Sequential Mutation of a Designed Minibinder against a DUF4019 Domain

The target is a DUF4019 domain-containing protein from Gammaproteobacteria, and the sequence used here may be only one domain of it. The binder is a helical minibinder of 90 residues. No binding measurements support what follows: the structures and the outcomes alike are computed.

Target sequence: MSHAKTWLQVVDAGNYSESWEKAAPFFQSQLSQANWDAALTKARSPLGALVSRIKLSSKAYSSLPGVDDGEYLIIQFQTDFKNKKNVTETLTLSKTEETWLPIGYFIR

Starting binder sequence: MKKEMKKILKEAVKVAEIPDEDVEEAFELIIENPPSYKFVLQNIYAFALRSLENKLKRIKGLGEGLEEEREKLKKIFNEKLGELEELLKQ

The site on the target combines three surfaces. Helical residues F26, F27, Q30 and W36 lie beside the loop residue L31; strand residues Y61, I74, Q76, T88, F106 and R108 form a broad face; and the loop residues L64, P65 and G66 form an edge. K42, K59 and R108 add positive charge. The starting binder covers the strands mainly with its helix 3, reaches the loop edge with helix 4, and places helix 2 and its neighbouring loops near R108 and L31. This design is the first reference, and each candidate is compared with the reference standing at that point.

The first candidate carries F39S and N43M, both in helix 3 of the binder. In the reference, F39 sits against target residues F27, Q30, L31, W36 and G104, and its backbone hydrogen-bonds to Q30. N43 touches G104 and F106, and its side chain hydrogen-bonds to the backbone of Y105. The modelled interface deteriorates, and the reference stays. S39 and M43 now both rest on F106, and the Y105 hydrogen bond is gone. A small polar serine probably cannot replace the aromatic surface of F39, though the two mutations are not separated.

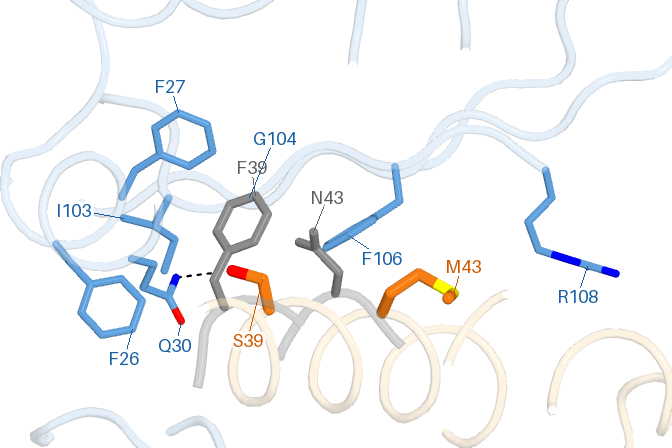
F39S and N43M in close-up, with old side chains gray, new ones orange and target residues F26, F27, Q30, I103, G104, F106 and R108 blue. Dashes in these pictures mark polar contacts in a single prediction; the text counts only contacts that most of the models share.

The next candidate is P35K, at the start of helix 3. P35 makes only marginal contact with target residues S29 and Q30. Predicted binding is stronger, and P35K enters the reference. The backbone of K35 now hydrogen-bonds to Q30. Proline lacks the backbone N–H that lysine has, which may be why this bond appears only after the change.

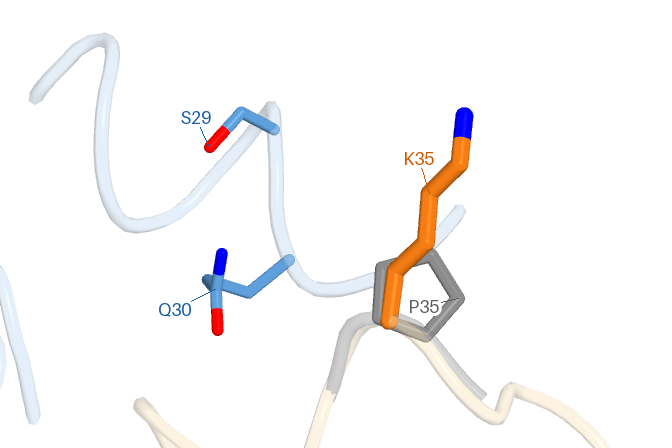
P35K beside target residues S29 and Q30.

Q42L follows, in the middle of helix 3, where Q42 lies against L64 of the target. The modelled interface improves, and L42 is carried forward. The leucine reaches F26 and I103 as well as L64. All three are hydrophobic, so an apolar side chain likely suits this spot better than an amide.

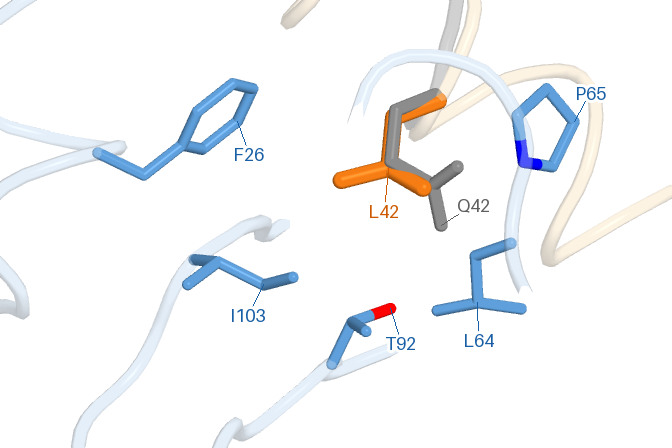
Q42L with target residues F26, L64, P65, T92 and I103.

Another candidate combines F77Q and N78V in helix 4, where both original residues rest on P65 of the target. Predicted binding is much weaker, and the reference is retained. Q77 and V78 still touch P65, but the binder's L81 no longer does, and R70 leaves Y61. Loss of the aromatic ring at position 77 may contribute, since rings pair well with proline, but the share of each mutation is unknown.

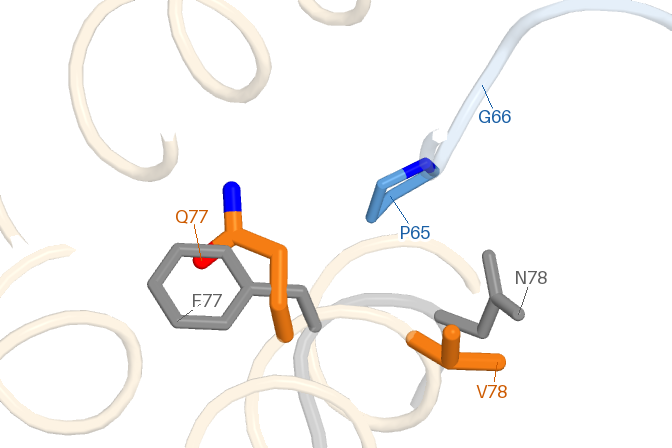
F77Q and N78V near target residues P65 and G66.

L49W and R50Q come next, on the part of helix 3 that faces the strands. L49 covers Y61 of the target, while R50 hydrogen-bonds to S57 and lies along I74 and Q76. Predicted binding is essentially unchanged, and the reference stands. W49 keeps its place on Y61 and adds a hydrogen bond to it. Q50 also bonds to Y61 and still lies on I74 and Q76, but gives up S57. These gains and losses may roughly cancel.

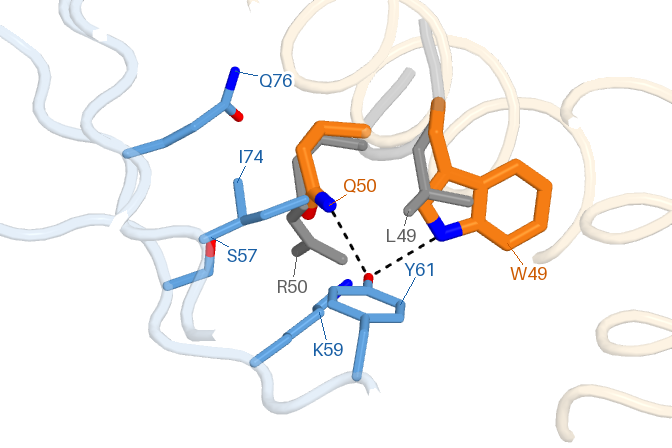
L49W and R50Q with target residues S57, K59, Y61, I74 and Q76.

The following candidate pairs R70H with N78Y, both in helix 4. R70 lies on Y61 with its positive charge close to that of the target's K59; N78 touches P65. The modelled interface deteriorates, and neither mutation is kept. H70 has no lasting contact with the target. Y78 stays on P65 and gains a hydrogen bond to the backbone of L64, while the binder's L42 moves off the L64 side chain. The lost contacts of R70 and L42 may outweigh the new bond, but the pair cannot be divided.

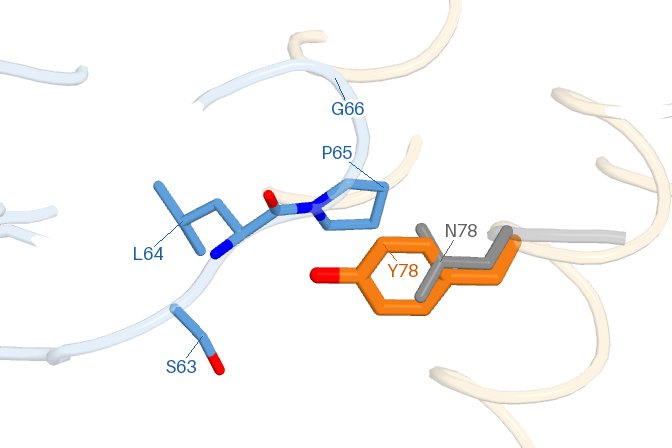
N78Y with target residues S63, L64, P65 and G66.

Four helix 3 mutations are then made together: K35E, F39Y, L49V and R50N. K35 hydrogen-bonds to Q30 through its backbone, and F39 fills the space among F27, Q30, L31, W36, I103 and G104. L49 covers Y61, and R50 bonds to S57 and lies on I74 and Q76. Predicted binding is weaker, and the reference does not change. E35 only grazes Q30 and N35 of the target. Y39 keeps most of its surroundings and bonds to the backbone of Y105, but leaves W36. V49 remains on Y61, and N50 reaches only Q76. The shorter side chains at 49 and 50 may cover the strands less well, yet no single mutation can be blamed.

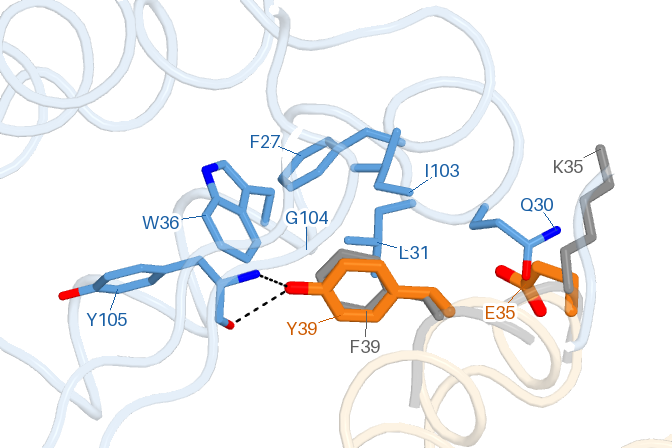
K35E and F39Y with target residues F27, Q30, L31, W36, I103, G104 and Y105.

E32K and F47Y form the next candidate. E32, at the end of helix 2, lies at the fringe of the target near N35, whereas F47 in helix 3 is buried against T88, F106 and R108. The modelled interface improves, and both mutations join the reference. K32 finds no stable partner, and Y47 touches the same target residues as the phenylalanine did. The contacts do not explain the gain; they show only that a tyrosine is accommodated here.

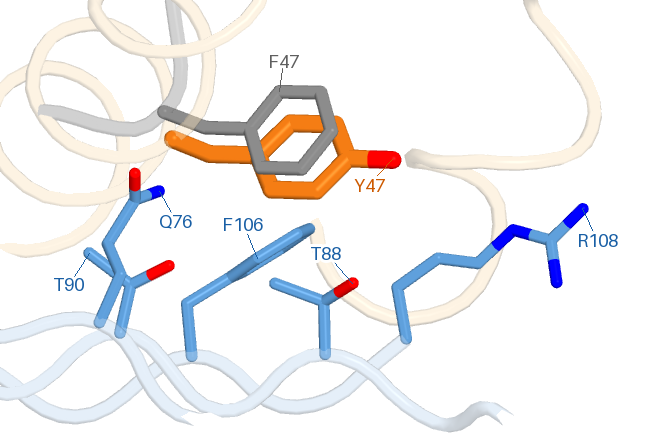
F47Y with target residues Q76, T88, T90, F106 and R108.

In helix 4, N78E and L81I are tried together. N78 rests on P65 and its side chain hydrogen-bonds to the backbone of G66; L81 also rests on P65. Predicted binding stays about level, and the reference is kept. E78 and I81 both remain on P65, although the bond to G66 disappears. That preserved apolar contact with the proline may be why little changes.

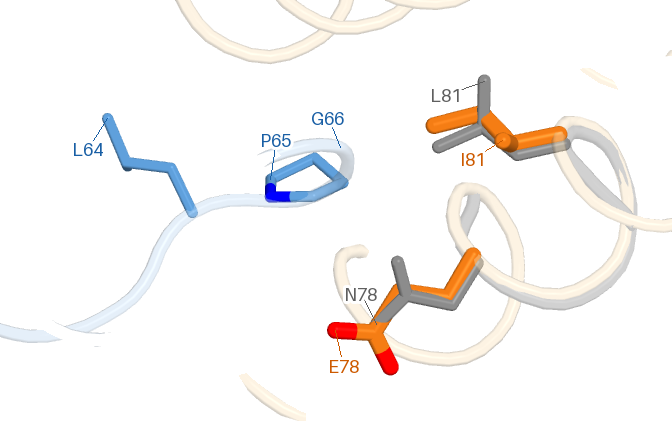
N78E and L81I with target residues L64, P65 and G66.

The next candidate joins I18L, N33E, R50I and L81I. In the current reference I18, in the loop before helix 2, has no lasting target contact. N33, in the loop before helix 3, touches L31 and N35 and hydrogen-bonds to N35. R50 lies on L56 and Q76 of the target, and L81 on P65. Predicted binding is stronger, and all four mutations are carried forward. L18 settles on F106 and R108. E33 hydrogen-bonds to N35 and to both the side chain and backbone of S32. I50 covers I74 and Q76, and I81 stays on P65. The better match of E33 to polar neighbours and of I50 to I74 may help, but the credit cannot be apportioned.

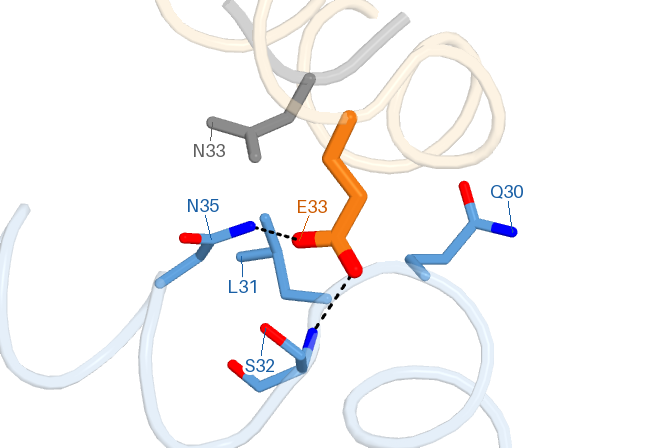
N33E with target residues Q30, L31, S32 and N35.

L42T returns to the centre of helix 3, where L42 now lies among F26, L64 and I103. The modelled interface deteriorates, and L42 is retained. T42 hydrogen-bonds to the backbone of P65 but leaves all three hydrophobic residues. The new polar contact seemingly does not repay the lost apolar surface.

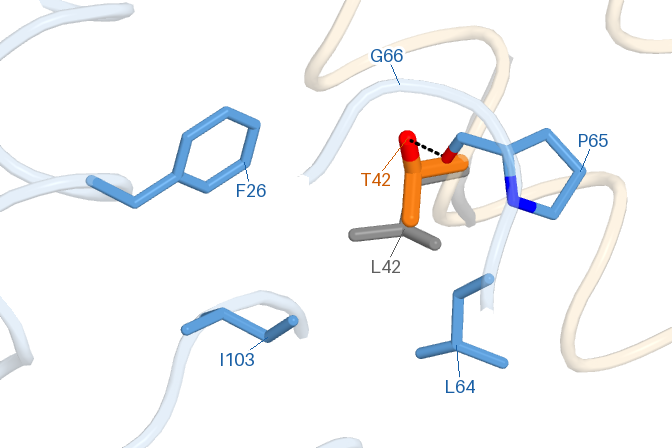
L42T with target residues F26, L64, P65, G66 and I103.

A46T is the next candidate. A46 is a small helix 3 residue lying on I74 of the target. Predicted binding is weaker, and the alanine stays. T46 still touches I74, but nearby binder residues shift: N43 leaves G104, I50 leaves I74 and E53 no longer lies on Y61. The added bulk may disturb a close fit.

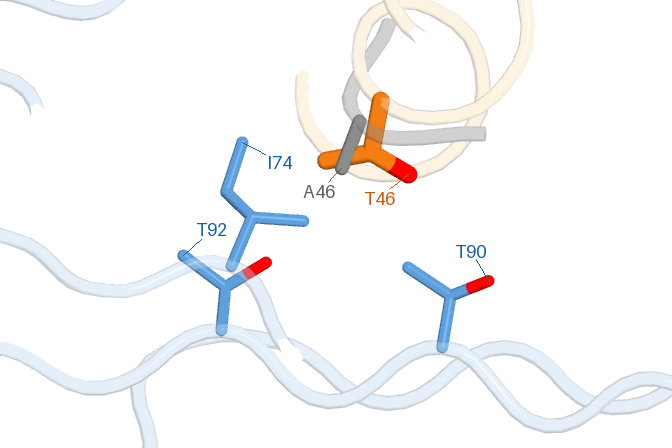
A46T with target residues I74, T90 and T92.

L52M changes a helix 3 residue that has no lasting contact with the target. The predicted strength hardly moves, and the reference remains. M52 makes no target contact either, and exchanging one flexible apolar side chain for another is a mild change.

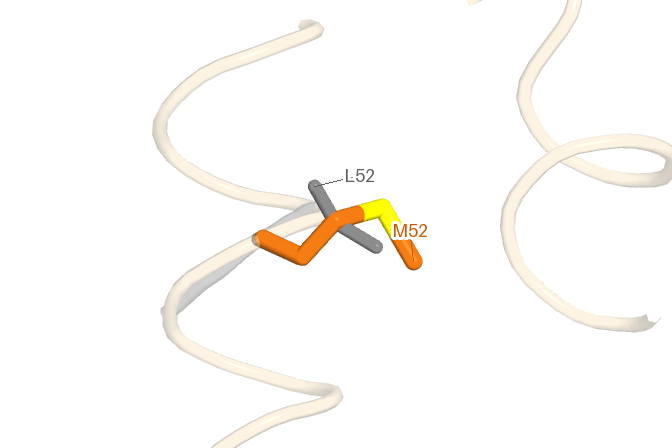
L52M in close-up, with no target residue near enough to be drawn.

I81W places a large aromatic residue in helix 4, where I81 rests on P65. Predicted binding is much weaker, and I81 is kept. W81 touches both P65 and G66, yet elsewhere the backbone bond between the binder's S36 and the target's Q30 is lost, as are the contacts of K38 with G66 and K74 with S63. The tryptophan is perhaps too large to fit without displacing its surroundings.

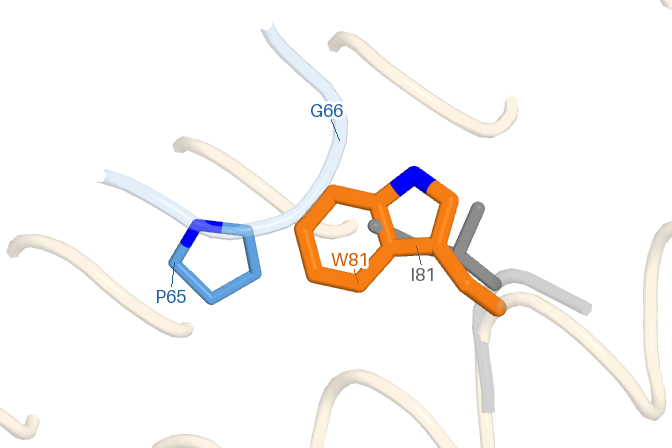
I81W with target residues P65 and G66.

K35D and I44E are then combined in helix 3. K35 lies on S29 and Q30 and hydrogen-bonds to Q30 through its backbone; I44 is only at the margin of F106. The modelled interface deteriorates, and the reference is unchanged. D35 keeps the backbone bond but not the side-chain packing. E44 lies on F106 and forms a salt bridge with R108, while the binder's L18 loses both of those residues. The new charge pair may simply come at the cost of L18, though the role of D35 remains open.

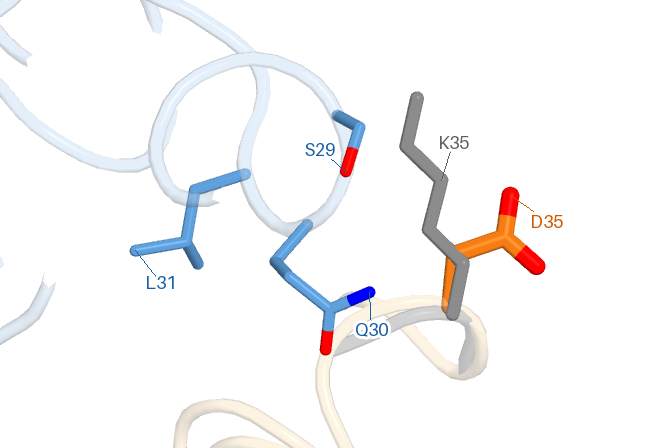
K35D with target residues S29, Q30 and L31.

E33D shortens the acidic side chain in the loop before helix 3. E33 touches L31, S32 and N35, with hydrogen bonds to N35 and to the side chain and backbone of S32. Predicted binding is practically the same, and E33 stays. D33 keeps its bonds to N35 and the S32 backbone but loses the S32 side chain. The retained acid group probably preserves most of the interaction.

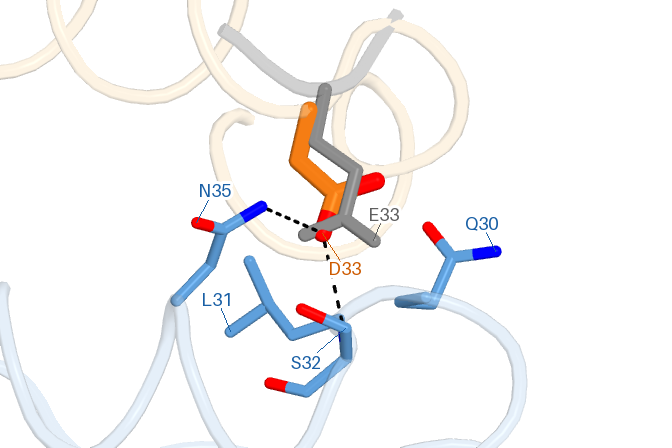
E33D with target residues Q30, L31, S32 and N35.

The best design overall is therefore the one that gained I18L, N33E, R50I and L81I on top of P35K, Q42L, E32K and F47Y. Its predicted binding is far stronger than that of the starting binder, and its modelled interface is confident.

Best binder sequence: MKKEMKKILKEAVKVAELPDEDVEEAFELIIKEPKSYKFVLLNIYAYALISLENKLKRIKGLGEGLEEEREKLKKIFNEKIGELEELLKQ

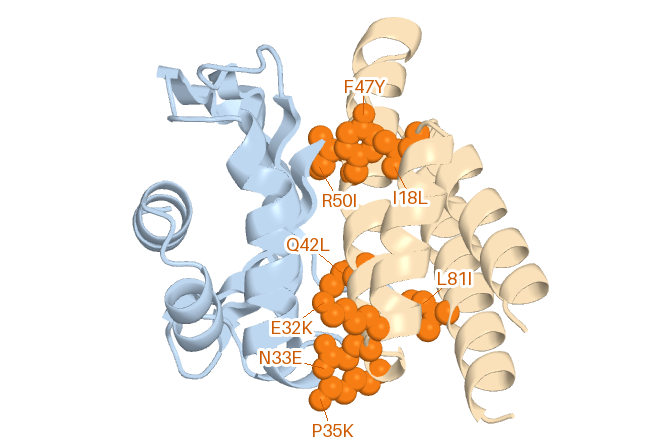
The whole complex, with the target pale blue, the binder pale orange and the side chains that differ from the start as orange spheres.

For this target, the predictions favor a binder whose helix 3 carries the centre of the interface. The clearest preference is at position 42, where leucine among F26, L64 and I103 does better than either glutamine or threonine. Position 46 should stay small, since threonine alone weakens the prediction. Phenylalanine at 39 suits the hydrophobic space by F27, L31 and W36, although its replacements were tested only alongside other mutations. Position 47 accepts phenylalanine or tyrosine against T88, F106 and R108.

At the polar edge, an acid at position 33 suits S32 and N35, with glutamate and aspartate predicted to be about equal. Lysine at 35 is preferred to proline; the acids there appear only in weaker combinations, so their own effect is uncertain. At position 50, isoleucine belongs to the best design, but arginine and glutamine also serve in good ones. In helix 4, the loop around P65 favors a medium-sized aliphatic residue at 81 and strongly disfavors tryptophan. Keeping F77 is prudent, though its loss was never tested alone. The binder's D22, E28 and E53 pair with R108, K42 and K59 of the target and are sensible to keep, but they were not varied. What to avoid, on these predictions, is bulk in close-fitting places, polar replacements in the hydrophobic centre, and new contacts that cost established ones.